# Fitting a nanobody to a bacteriocin immunity protein

How do you grip a helical surface where acidic side chains sit right beside greasy ones? Burying a carboxylate costs water, and a binder must repay that cost while covering the hydrocarbon next door. That was the problem posed by this bacteriocin immunity protein from Lactobacillales.

The target: MNTSEIRKLHELLKDLLEFLQKHRGQRNINFFTDTILDMMDILEYMCQNPDSHEYVDLLRRKYNSMFFPREGLSDFYVMDSDSHRMREYNTQLSDLLEEIHQTELLKR

The starting nanobody: QVQLVESGGGLVQAGGSLRLSCAASGFAVSDYVMYWYRQAPGKEREWVAAIGSLYGTTEYADSVKGRFTISRDNAKNTVYLQMNSLKPEDTAVYYCYVFIDDDYWGQGTQVTVSA

Every structure and binding verdict here came from computation, not experiment. Numbering runs sequentially along each chain, without an antibody scheme. Each mutant was made from the working design, the best so far, and compared with it.

## 1. F99→W

We begin in the binder's CDR3, where F99 rested against target N30. The way I see it, F99→W was a predicted loss for binding. No reliable pose emerged, perhaps because the larger ring did not fit.

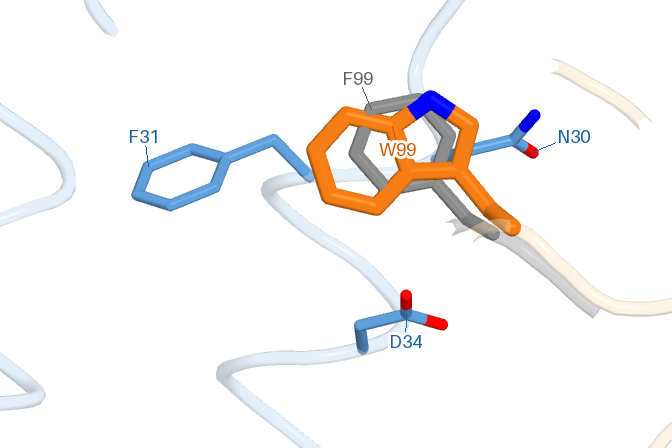
F99→W near target N30, F31 and D34, with the old side chain gray, the new one orange and target residues blue. Only one of the repeated predictions is pictured each time, with dashes for its possible hydrogen bonds; the text counts only contacts that most of the models share.

## 2. F99→P

Proline next replaced that same ring beside target N30. Consider this mutation, which worsened predicted binding. The pose was again uncertain; proline may have sacrificed the packing and constrained the loop.

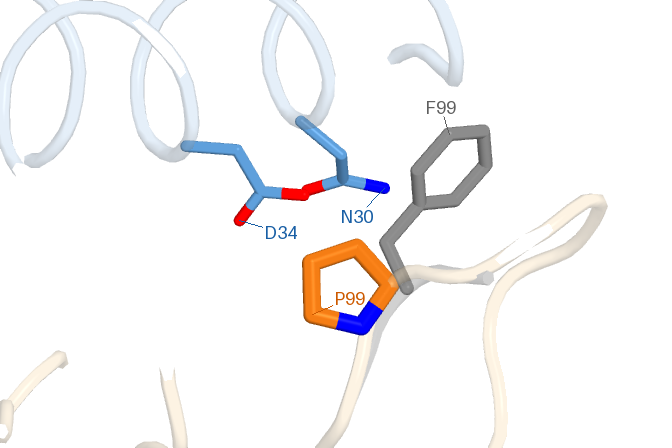
F99→P, superimposed on the earlier pose, near target N30 and D34.

## 3. T57→H

In CDR2, binder T57 hydrogen-bonded to target D41 through side chain and backbone, and touched E44. The computed effect of T57→H was strongly favorable, and this became the working design.

Histidine kept the backbone bond, hydrogen-bonded to target H10, and packed against H10, M40 and D41. Reaching a second helix plausibly outweighed the lost contacts, including binder Y35's with target L37.

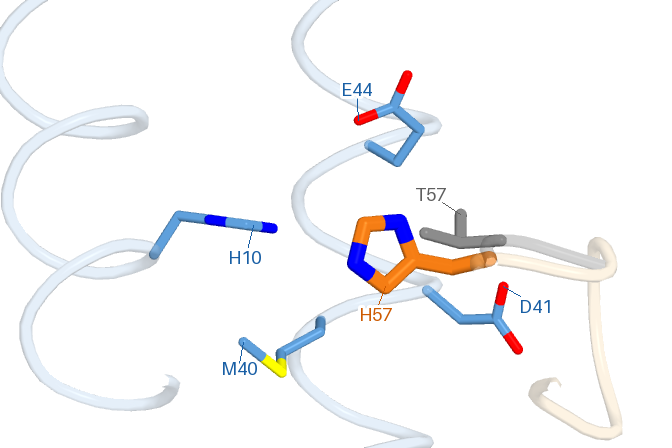
T57→H among target H10, M40, D41 and E44.

## 4. H57→R

Arginine then replaced the histidine spanning target H10, M40 and D41. Predicted affinity went sharply down. No convincing pose remained, suggesting that a compact ring suited this spot better than a long cation, despite the nearby acids.

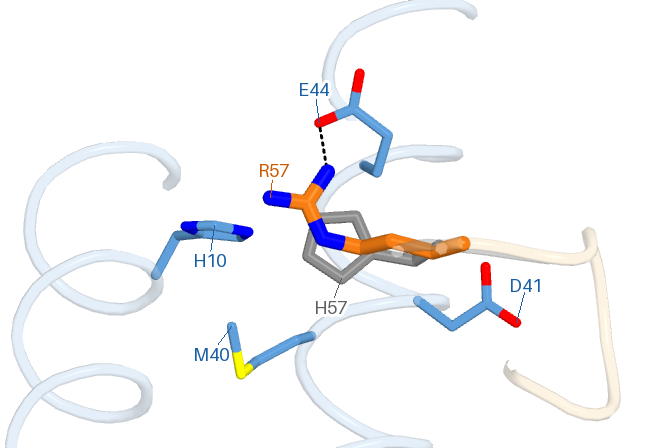
H57→R among target H10, M40, D41 and E44.

## 5. S53→T

Binder S53, in CDR2, hydrogen-bonded to target D38 and, through its backbone, to D41. I read S53→T as a loss for modelled binding. Both bonds survived, so the contacts did not explain it.

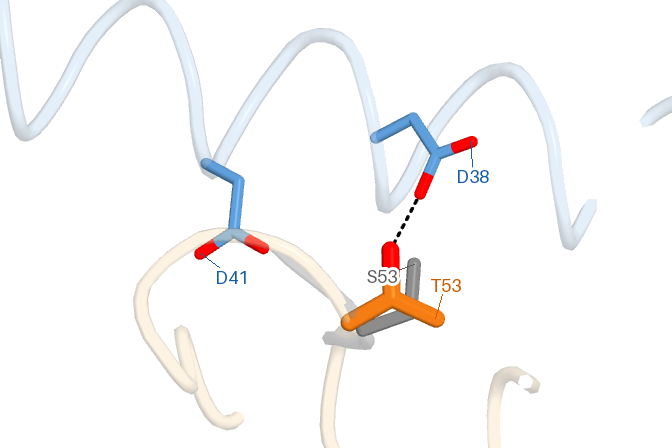
S53→T beside target D38 and D41.

## 6. Y55→M

The binder's Y55, in CDR2, lay against target D41 and Y45 and hydrogen-bonded to the target's own Y55. Take Y55→M, which greatly weakened predicted binding.

Methionine kept the packing and a backbone bond to D41, but lost the bond to target Y55. Elsewhere, binder Y35 regained target L37, while bonds from binder E59 to target H10 and binder Y60 to target K14 disappeared. A flexible chain probably braced the loop less well than a ring.

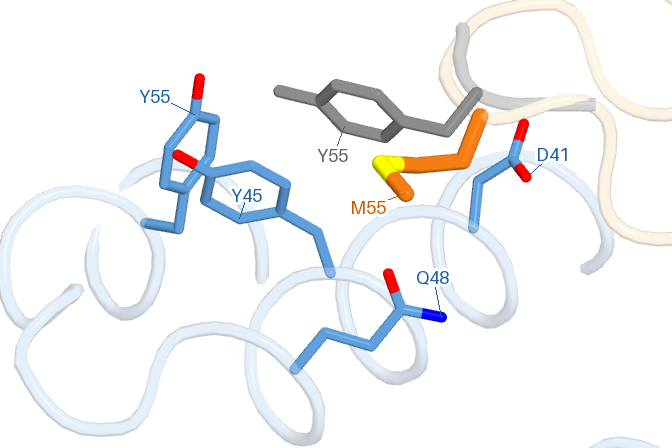
Y55→M among target D41, Y45, Q48 and Y55.

## 7. G56→E

Next door, binder G56 gave a backbone hydrogen bond to target D41. For G56→E, the computed effect on binding was severely unfavorable. No trustworthy pose was found. Glutamate may have distorted the turn, repelled D41, or both.

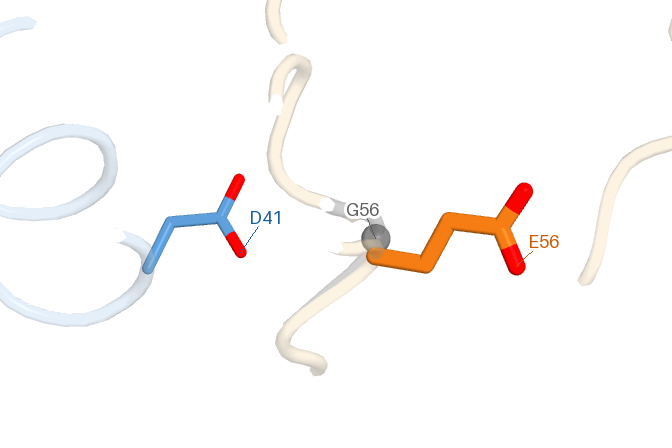
G56→E beside target D41.

## 8. E59→K

Binder E59, in CDR2, formed a salt bridge with target K14, hydrogen-bonded to H10, and touched L17, L37 and M40. With E59→K, expected affinity fell steeply. The mutant had no dependable pose, presumably because a charge pair had become lysine facing lysine.

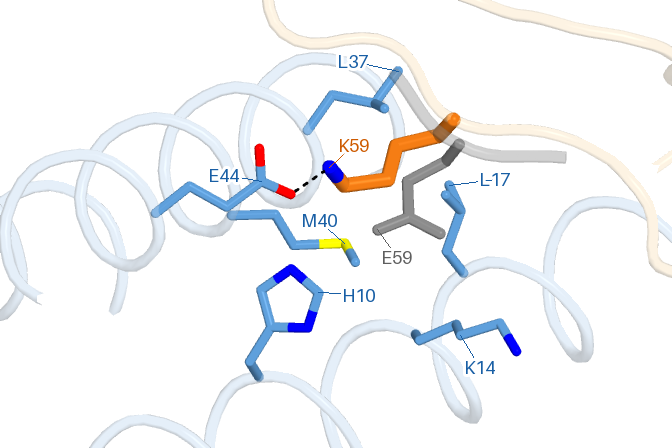
E59→K among target H10, K14, L17, L37, M40 and E44.

## 9. S53→E

Back at binder position 53, glutamate replaced the serine bonded to target D38 and D41. To my eye, this was a major loss for predicted binding. The pose became doubtful, as one might expect from pushing an acid toward two aspartates.

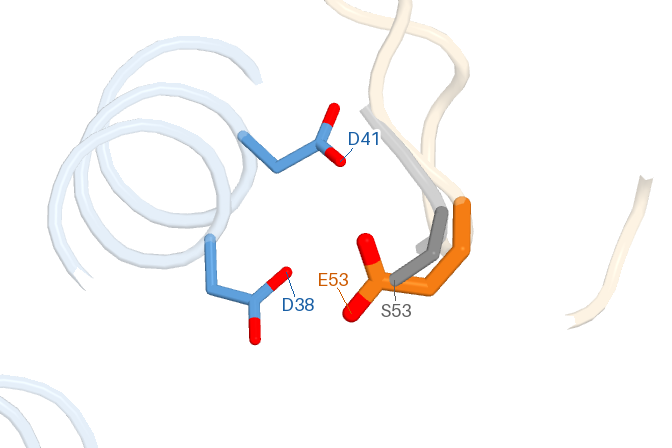
S53→E, superimposed on the earlier pose, beside target D38 and D41.

## 10. Y97→T

In CDR3, binder Y97 both packed against and hydrogen-bonded to target N30. Consider Y97→T, which worsened modelled binding. The nanobody sat differently, and threonine made no lasting target contact. It was probably too short to reach.

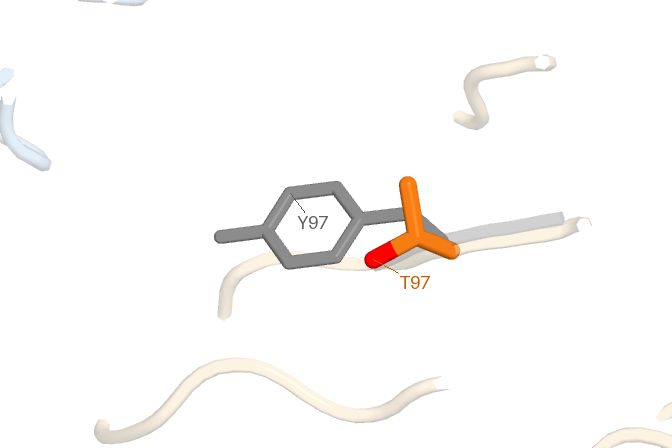
Y97→T, with the two binders superimposed.

## 11. L54→H

Binder L54, in CDR2, nestled against target D41 and I42, with its backbone bonded to D41. The predicted effect of L54→H was unfavorable. In an altered pose, histidine touched and hydrogen-bonded to target D38 instead. That seemed a poor trade for greasy contact with I42.

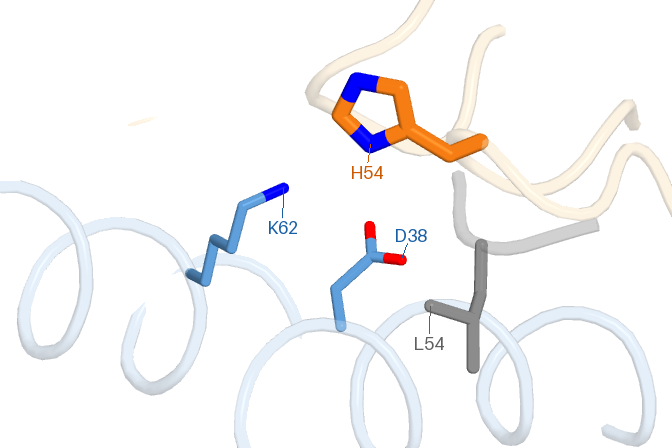
L54→H, with the two binders superimposed, near target D38 and K62.

## 12. E59→D

This mutation shortened the binder glutamate that reached target H10 and K14, while keeping its charge. Computed affinity dropped a long way. With no credible pose to inspect, I can only infer that reach mattered as well as charge.

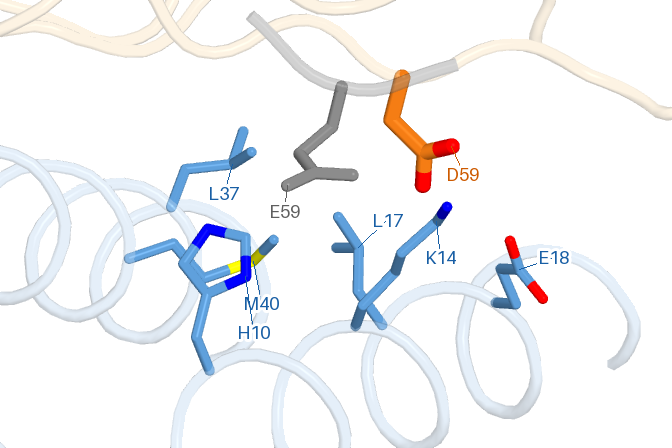
E59→D among target H10, K14, L17, E18, L37 and M40.

## 13. F99→E

Here an acid replaced the binder's phenyl ring against target N30. As I see it, F99→E was a heavy loss for predicted binding. Glutamate still touched N30, and binder Y35 regained target L37, but the new charge lay near target D34. Repulsion likely compounded the loss of the ring.

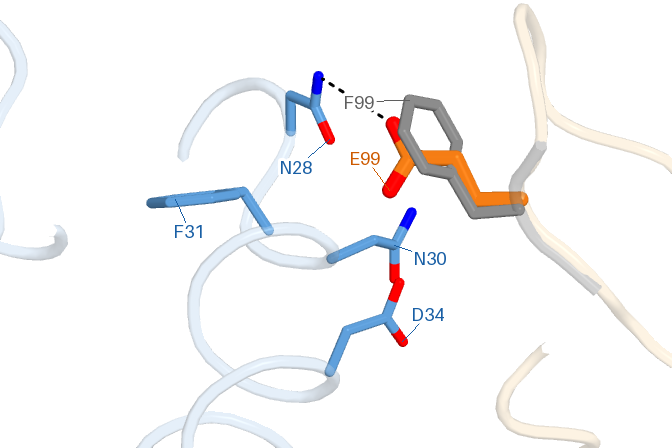
F99→E among target N28, N30, F31 and D34.

## 14. Y55→F

Binder Y55 packed against target D41 and Y45, and this mutation removed the hydroxyl suited to bonding with target Y55. Look at Y55→F, which improved predicted binding and became the working design.

Phenylalanine kept the D41 and Y45 contacts and added packing against target I42 and Y55, although binder H57 stopped packing against target H10. Set beside methionine, this suggested that the ring mattered and the hydroxyl was dispensable.

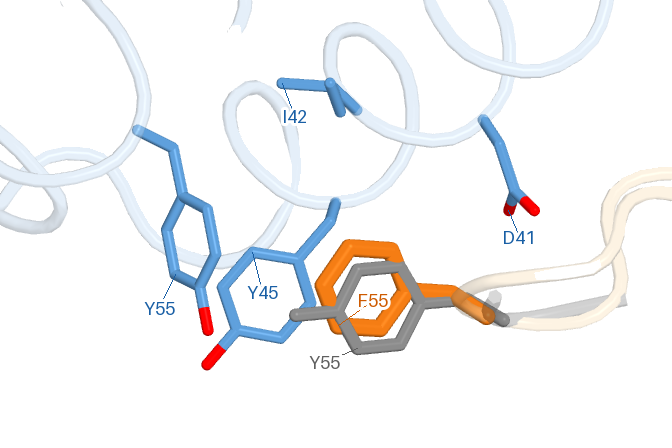
Binder Y55→F among target D41, I42, Y45 and Y55.

## 15. S53→R

Arginine now replaced the binder serine that hydrogen-bonded to target D38. The computed effect on binding was favorable, and S53→R joined the working design.

Arginine formed a salt bridge with D38 and kept the backbone bond to D41. The charge pair apparently outweighed having target K62 nearby, consistent with glutamate's opposite result.

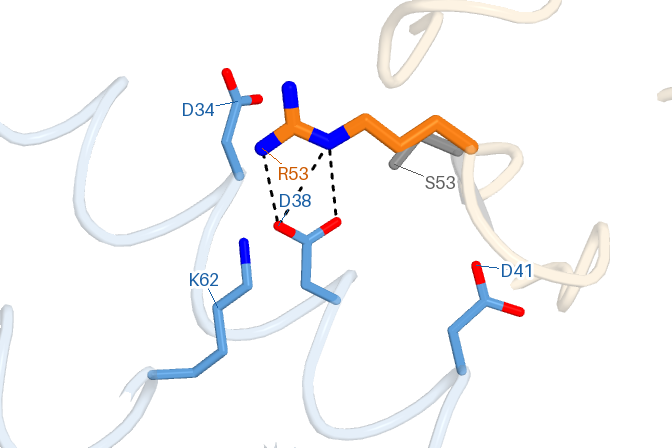
S53→R among target D34, D38, D41 and K62.

## 16. E59→R

Binder E59 still paired with target K14 and bonded to H10 when it too was changed to arginine. Predicted affinity went far down. No reliable pose emerged; as with lysine, a cation probably clashed with K14.

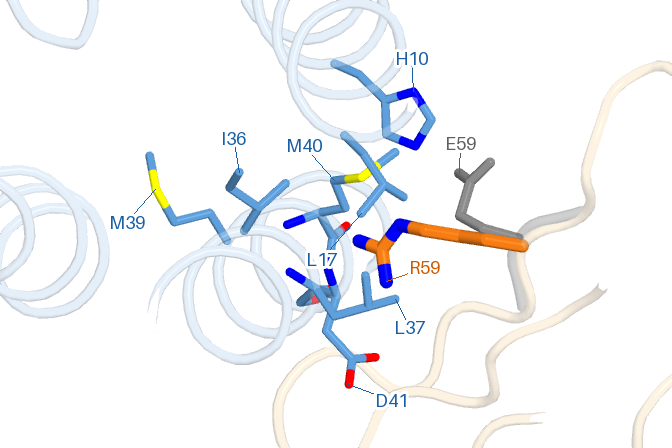
E59→R, superimposed on the earlier pose, near target H10, L17, L37, M40 and D41.

## 17. L54→M

Binder L54 by now touched target D38, D41 and I42. I would call L54→M a non-event for predicted binding, and leucine stayed. Methionine made the same contacts, while binder H57 regained its packing against target H10. Either nonpolar chain seemed to serve.

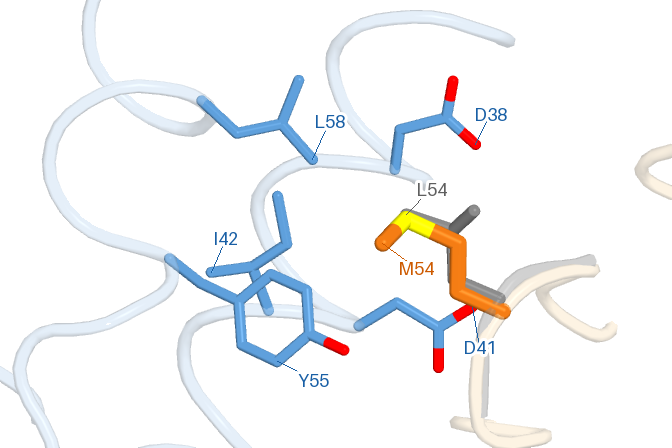
L54→M among target D38, D41, I42, Y55 and L58.

## What this target wants

The best design carried T57→H, Y55→F and S53→R, all in CDR2. Its modelled interface was confident, and its predicted binding far better than at the start.

Its sequence: QVQLVESGGGLVQAGGSLRLSCAASGFAVSDYVMYWYRQAPGKEREWVAAIGRLFGHTEYADSVKGRFTISRDNAKNTVYLQMNSLKPEDTAVYYCYVFIDDDYWGQGTQVTVSA

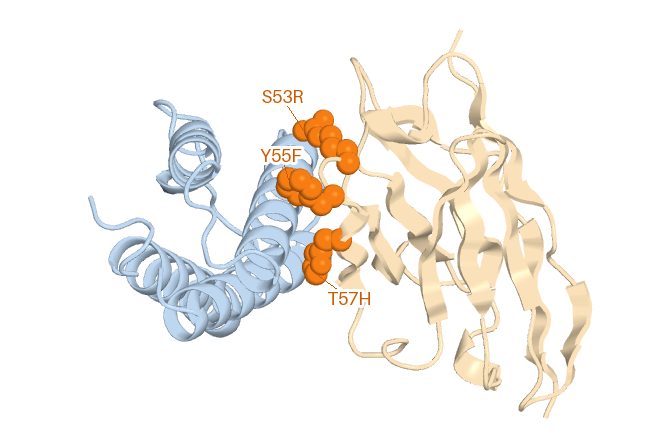
The final complex, with the target pale blue, the binder pale orange and the mutated side chains as orange spheres.

The predictions favored a CDR2 whose backbone, from 53 through 57, gathered around target D41. Along that loop they preferred arginine at 53 for target D38, leucine or methionine at 54 for I42, phenylalanine at 55 for the target's tyrosines, glycine at 56, and histidine at 57 for H10 and M40. At binder 59, they favored glutamate's full length and negative charge against target K14.

In CDR3, Y97 and F99 against target N30 beat every replacement tried. Binder V33, Y35, Y37, W47 and A50 covered the surface around target L17, Q21, D34 and L37, but went untested.

The predictions argued against acids at binder 53, 56 and 99, cations at 59, arginine at 57, and giving up the rings at 55, 97 and 99. On this acidic face, they rewarded positive charge only where it found a specific partner.